Minibinder variants against a Chloroflexota glutaredoxin family protein

The binder covered a patch of a glutaredoxin family protein from Chloroflexota made up of a loop bearing a tyrosine and a cysteine, the helix that follows it, and a tryptophan from another helix. This surface offered both rings to pack against and positive charges to pair with.

Target sequence: MNDLYTTAPTQIVMYTTKYCPDCTRAKKFFEANNIPHLQVGLEGNAEATEFVMKVNHGYRSVPTIVFPDGSVLVEPNWEELKAKFAYA

Starting design, an 89-residue minibinder: SHNYSPAQREAIRMAENYIVALTKDAYEVRESPALFESYRQDIIEHFGDVVGVTGTKEDAMKVFLRARKRLSPEEQKVLDEIIADILAQ

Structure prediction before any mutation:
Amino acid sequence: MNDLYTTAPTQIVMYTTKYCPDCTRAKKFFEANNIPHLQVGLEGNAEATEFVMKVNHGYRSVPTIVFPDGSVLVEPNWEELKAKFAYA
Amino acid sequence: SHNYSPAQREAIRMAENYIVALTKDAYEVRESPALFESYRQDIIEHFGDVVGVTGTKEDAMKVFLRARKRLSPEEQKVLDEIIADILAQ
Repeated sequence: MNDLYTTAPTQIVMYTTKYCPDCTRAKKFFEANNIPHLQVGLEGNAEATEFVMKVNHGYRSVPTIVFPDGSVLVEPNWEELKAKFAYA
Repeated sequence: SHNYSPAQREAIRMAENYIVALTKDAYEVRESPALFESYRQDIIEHFGDVVGVTGTKEDAMKVFLRARKRLSPEEQKVLDEIIADILAQ
């Protein structure tokens, strides 16, 4: 089953670019909290770029994190990341 | 020679901006040893990426020193320690 380029994945999917400090922050939060996920880079990937722009109403905002419950986090700070998982 | 293609110049600019941003984030999380160490390692590894873009360690270090100029004194101390680690390798 392909979890990429969908708003209904079966696992968390994080869309990122290189040299992206907000992406690095999200990655470190996920690693520190042992949160399984897939990472998809936008470099050289028109399909990923197109999906991110579709989700973000035309913007290539990264990271874009798509959750199985249908919610999306875009460029989250530490507090937004903590809040997302506080109600587990 | 330090004649970079337009693509290399853009990659160098992006790499310099990333050094600045990661160092500021490392400083922000400095009271968490685990997070700080994770950022420190990323910045050390990034030096290798910058060498790949610039072609030499000397030019990669110039990129780090330019980034350093864009940091506060406290943030500069963080980057200086990391630079010392890079030079010791």

The binder's first helix lay against target Y19, C20, P21, T24, R25 and W78, while its second met target Y19, K28 and W78. All structures and outcomes were computed rather than measured, with each effect judged by comparing how a structure prediction model rated the interfaces. Each variant was made from the baseline, meaning the best design up to that point. Residues belong to the binder unless marked as the target's.

1. Y18I, L22P, V29L and Y39N together made the modelled interface deteriorate sharply. In the baseline, Y18 lay against target Y19, C20 and P21 and hydrogen-bonded to target T24, while L22, V29 and Y39 touched target T24, W78 and K28, respectively. The variant could not be placed reliably. Losing the Y18 ring and putting proline inside the first helix were both plausible causes.

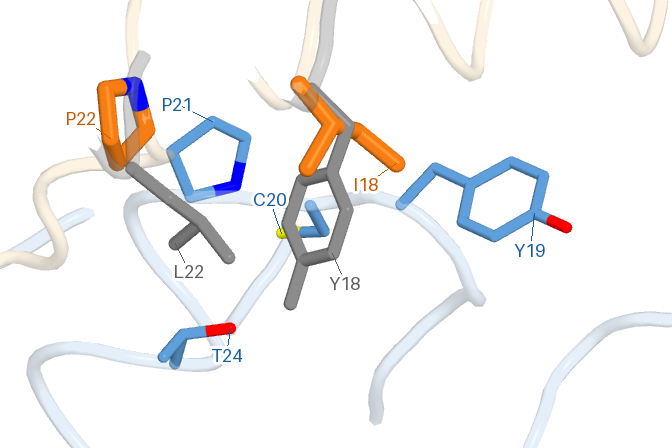
Y18I and L22P, laid onto the baseline pose near target Y19, C20, P21 and T24, with old side chains gray, new ones orange and target residues blue. Throughout, dashed lines are the polar contacts of just the one model drawn; the discussion ignores those that don't recur across predictions.

2. With A15V and Y39Q, predicted affinity fell steeply. A15 in the first helix had only grazed target Y19, and Y39 in the second had rested against target K28. No dependable pose emerged. Glutamine may have been a poor substitute for a ring beside the lysine's hydrocarbon stem, though the valine could also have contributed.

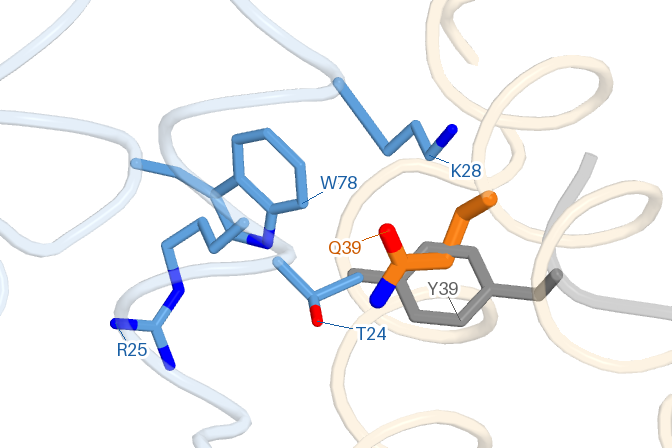
Y39Q with target T24, R25, K28 and W78.

3. L22S alone came out behind in the prediction. Leucine had reached from the first helix to target T24, whereas serine made no lasting contact. New packing of Y39 against target T24 and of D49 against target Y19 did not compensate, suggesting that the threonine's methyl group was better served by a nonpolar neighbor at position 22.

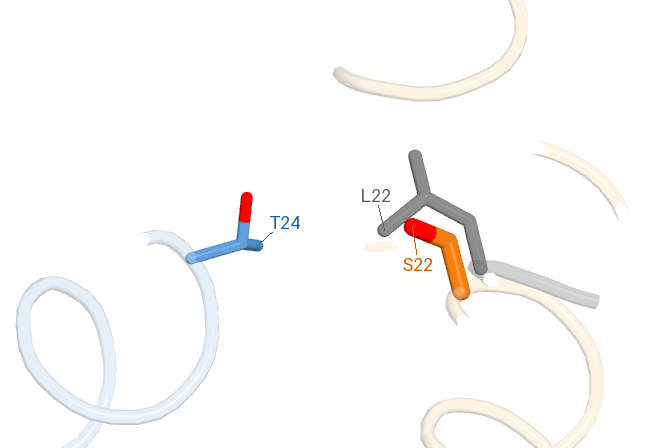
L22S beside target T24.

4. L35P left the design far less likely to bind, by the model. The leucine's contacts with target K28 and W78 disappeared, as did the packing of V29 against target W78 and of S38 against target K28. Proline lacks the backbone hydrogen-bond donor that a helix uses, so a local distortion of the second helix may explain the wider losses.

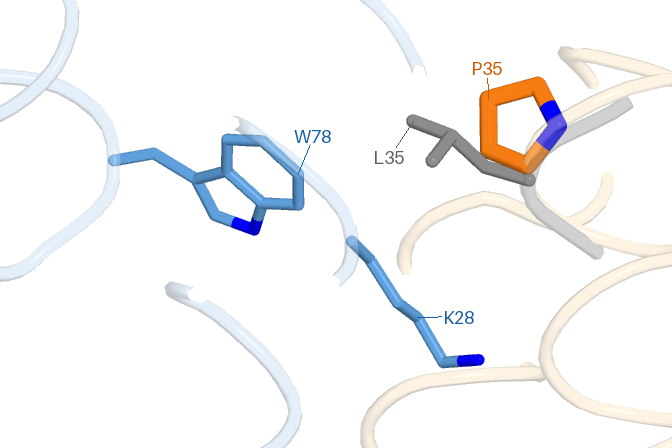
L35P with target K28 and W78.

5. The combination of Y18F, A21T, Y39W and H46N finished far behind in the prediction, with no trustworthy pose. It removed the Y18 hydroxyl, the likely hydrogen-bond partner of target T24, enlarged the residues facing target P21 and K28, and took away the histidine ring beside target Y19. These effects could not be separated.

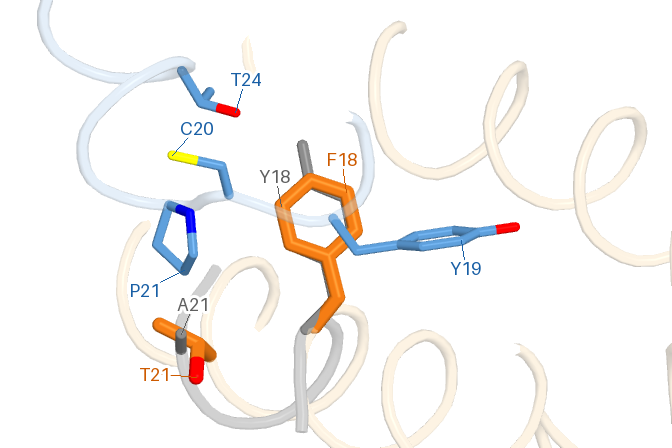
Y18F and A21T with target Y19, C20, P21 and T24.

6. A21I with S38G lowered predicted affinity greatly. A21 had sat against target P21, and S38 had held target K28 through packing and both side-chain and backbone hydrogen bonds. The variant's placement was uncertain. Isoleucine may have crowded the proline, while glycine gave up the hydroxyl and may have loosened the second helix.

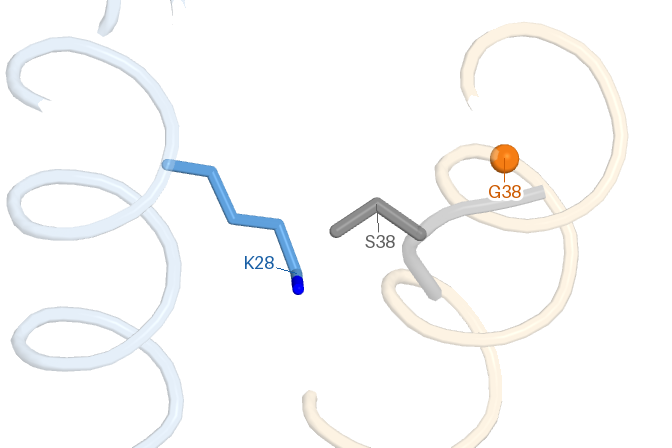
S38G, laid onto the baseline pose beside target K28.

7. A11V and H46L improved the modelled interface. Position 11 in the first helix still only brushed target Y19, and leucine at 46 in the second leaned on that ring as histidine had. A15 now packed there too. A snugger nonpolar setting for the tyrosine was a possible reason, although neither mutation was tested alone. Both entered the baseline.

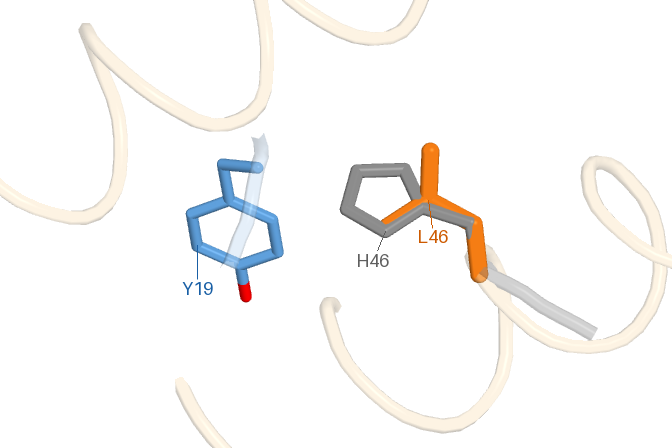
H46L beside target Y19.

8. With A21G, predicted affinity rose. Glycine hardly reached target P21, where alanine had packed, and E28 gained contact with target W78. Meanwhile, A15 stopped packing against target Y19, and S38 lost its backbone hydrogen bond to target K28. Glycine usually costs helix stability, but removing the methyl may have let the first helix settle toward the tryptophan. This variant became the baseline.

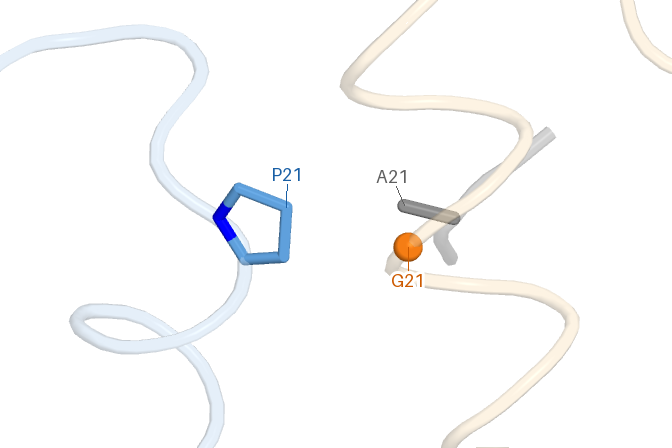
A21G beside target P21.

9. V11A and S38V made binding much less likely, by the model, and no reliable pose was found. V11A restored the starting residue at the fringe of the site, so suspicion fell more on S38V. Branched, nonpolar valine could not reproduce the serine side chain's hydrogen bond to target K28.

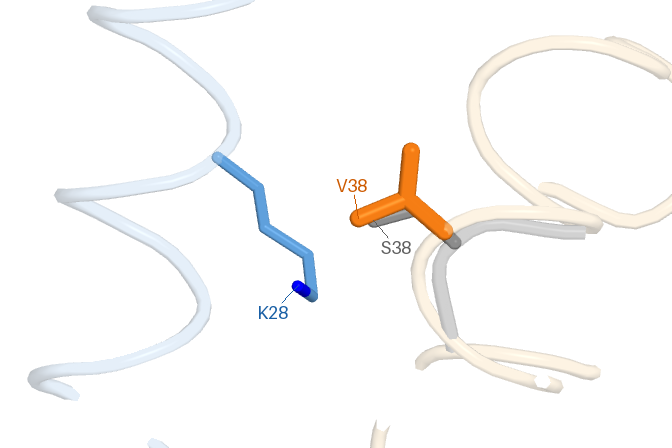
S38V beside target K28.

10. M14I, Y39F, L46H and F64Y came out ahead in the prediction. F39 kept the tyrosine's contact with target K28 and also reached target W78. D25 gained packing against target R25 and W78, and D49 gained a hydrogen bond to target Y19. The restored H46 lay against that tyrosine, I14 touched it less than methionine had, and position 64 in the third helix stayed off the interface. A less polar ring at 39 may have suited the tryptophan, but the gain belonged to the whole set, which passed into the baseline.

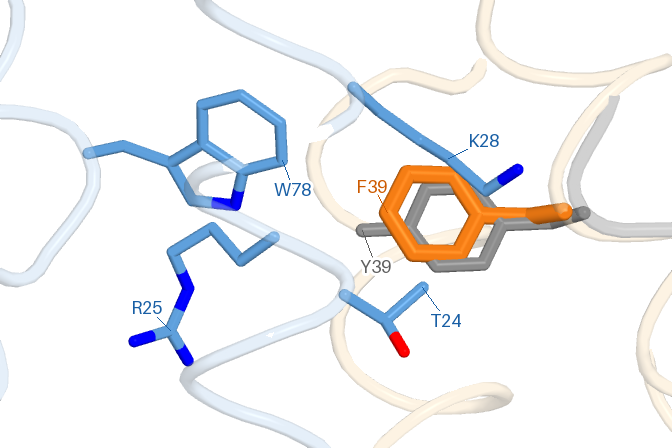
Y39F with target T24, R25, K28 and W78.

11. After S38Y and D42E, the modelled interface deteriorated severely. Tyrosine still lay against target K28 but lacked serine's hydrogen bond, and glutamate lost aspartate's salt bridge to that lysine, only skimming target T24. Both polar links from these second-helix positions were gone despite the unchanged charge, which suggested that side-chain length and placement mattered.

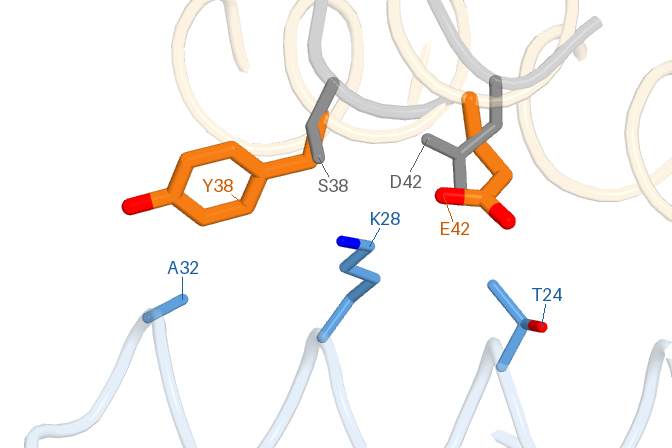
S38Y and D42E with target T24, K28 and A32.

12. F39Y, D49S, T56S and P73S reduced predicted affinity. Y39 retained contact with target K28 and W78, but D25 no longer packed against the tryptophan. Serine at 49 lost both the hydrogen bond and the packing with target Y19. Positions 56 and 73 lay outside the interface, making the first two mutations the likelier causes.

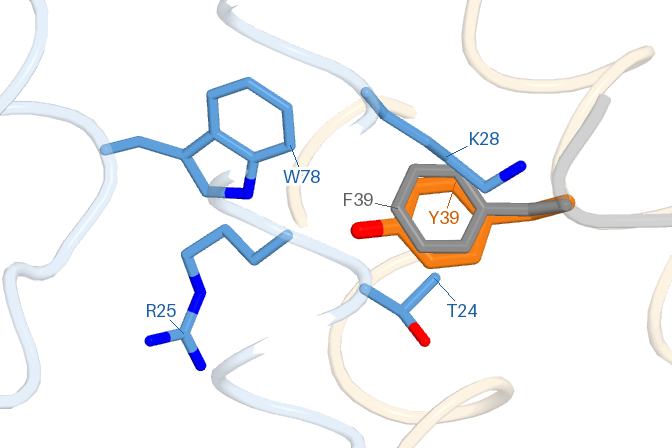
F39Y with target T24, R25, K28 and W78.

13. F39H by itself made the design less likely to bind, by the model. Histidine stayed against target K28 but lost target W78, and the packing of D25 against that tryptophan went too. This single change supported the idea that the space between lysine stem and indole suited a nonpolar ring better than a smaller, polar one.

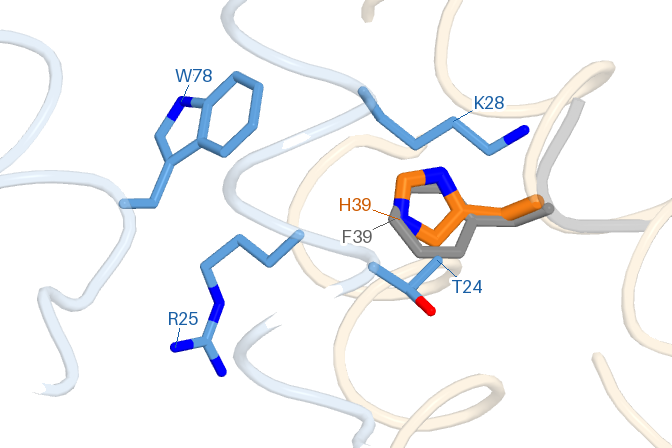
F39H with target T24, R25, K28 and W78.

14. H2N, G21A, H46L and G48A produced a large fall in predicted affinity. Alanine regained contact with target P21, but L46 and D49 both came away from target Y19, and D25 lost its packing against target R25. Positions 2 and 48 had no stable contact before or after. Since A21 and L46 had coexisted in the improved variant 7, their effect probably depended on the surrounding residues.

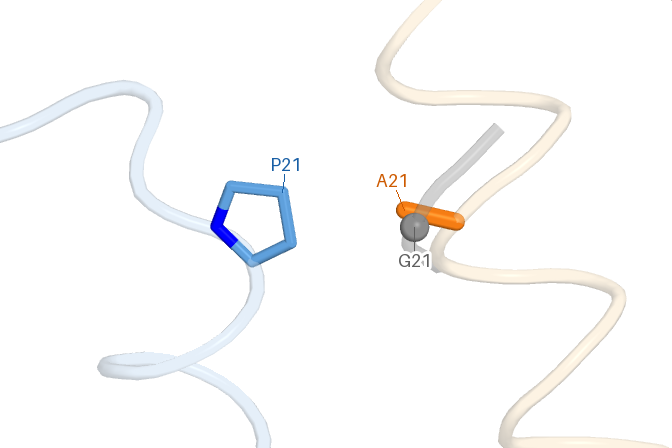
G21A beside target P21.

15. L35F left predicted affinity about level. Leucine in this baseline touched only target K28, whereas phenylalanine spread across target K28, F29, A32 and W78. There was evidently room for a ring, but the contacts did not explain why broader packing brought no gain. The baseline kept leucine.

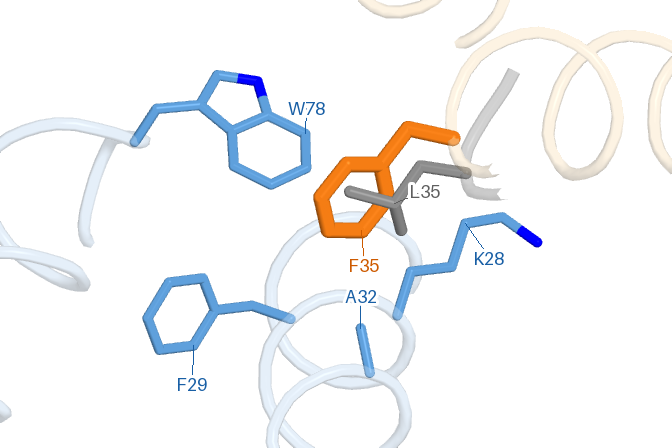
L35F with target K28, F29, A32 and W78.

16. D25F and E28F, both in the first helix, came out behind in the prediction. D25 had formed a salt bridge with target R25 and a hydrogen bond with target W78, and phenylalanine replaced these with packing against target P21, D22 and R25. Position 28 still touched target W78, but V29 and F39 lost it. Extra packing, including I14 on target Y19 and F39 on target R25, apparently could not repay those losses.

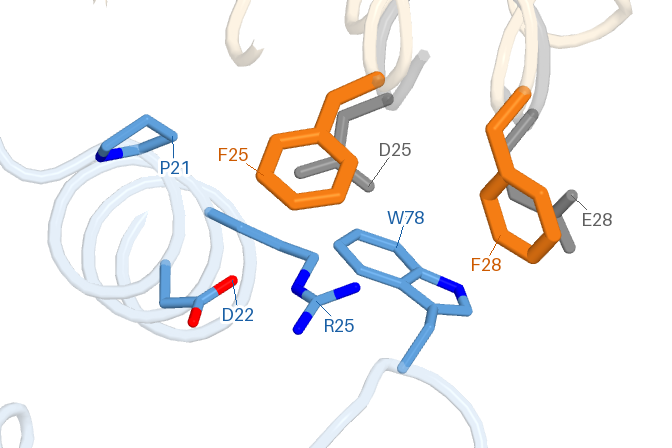
D25F and E28F with target P21, D22, R25 and W78.

17. With G21W, L22Y, D25F and V29I, the modelled interface deteriorated greatly. All the new side chains touched the target, Y22 hydrogen-bonded to target T24, and E28 linked to target R25 and the backbone of target W78. However, the polar bonds of D25 vanished, Y18 lost target C20 and its hydrogen bond to target T24, and F39 left target W78. The added bulk along the first helix may have displaced better-fitting contacts.

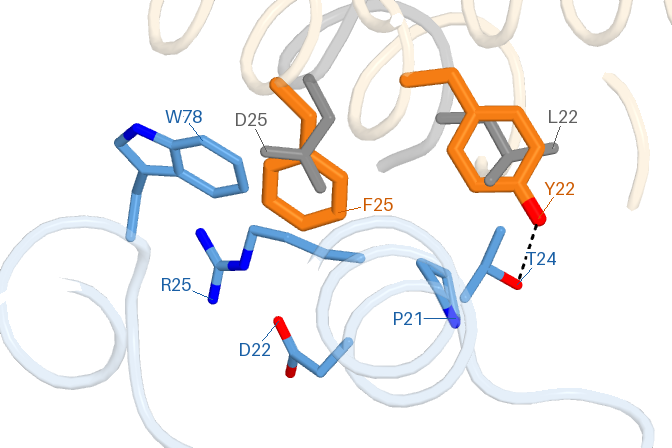
D25F and L22Y with target P21, D22, T24, R25 and W78.

18. D25H paired with F39N lowered predicted affinity. Histidine hydrogen-bonded to target D22, R25 and the backbone of P21, and E28 took over the salt bridge to the arginine. Yet both mutated positions lost target W78, and S38 stopped packing against target K28. The new polar bonds seemed a poor exchange for enclosing the tryptophan.

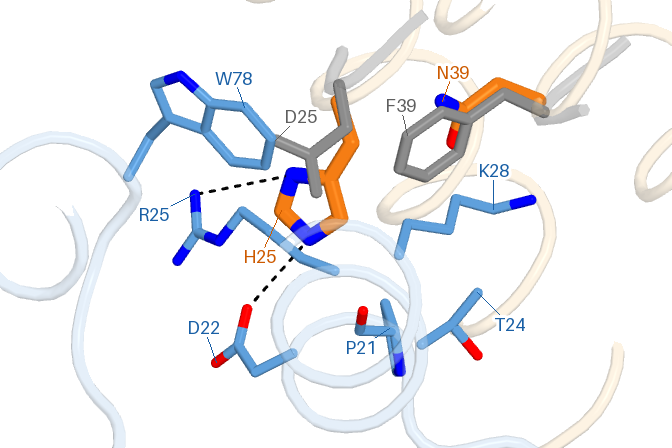
D25H and F39N with target P21, D22, T24, R25, K28 and W78.

The best design overall was variant 10, which differed from the start by A11V, M14I, A21G, Y39F and F64Y. It came out far ahead of the starting design in the prediction, and its interface was modelled with confidence.

Final sequence: SHNYSPAQREVIRIAENYIVGLTKDAYEVRESPALFESFRQDIIEHFGDVVGVTGTKEDAMKVYLRARKRLSPEEQKVLDEIIADILAQ

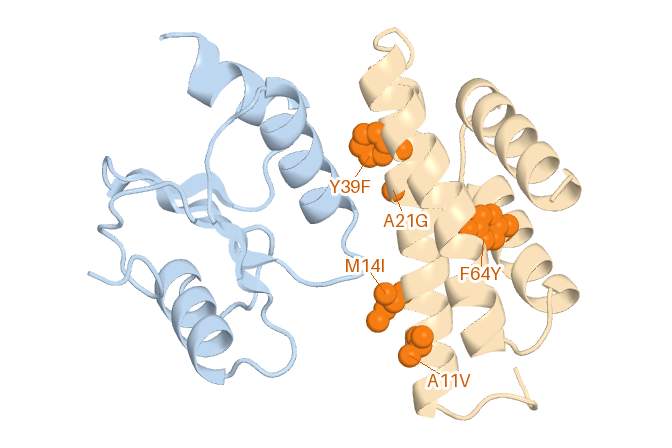
The whole final complex, with the target pale blue, the binder pale orange and side chains that differ from the start shown as orange spheres.

The predictions favored a binder that paired the target's positive charges with short acidic side chains and packed closely around its rings. On the first helix, that meant Y18 across target Y19, C20 and P21 with a hydrogen bond to target T24, nonpolar L22 beside that threonine, and glycine at 21 opposite the proline. D25 joined target R25 to W78, with E28 and V29 also lining the tryptophan. On the second helix, small polar S38 and acidic D42 held target K28, supported by leucine or phenylalanine at 35. F39 spanned target K28 and W78, while H46 and D49 engaged target Y19.

The predictions disfavored serine at 22, proline at 35 and histidine at 39, each tested alone. Combined mutations argued, less directly, against adding bulk at 21 or replacing Y18, D25, S38, D42 or D49. Broader contact alone brought no predicted benefit, and the model preferred designs that kept the polar bonds to target R25 and K28 together with the packing around target Y19 and W78.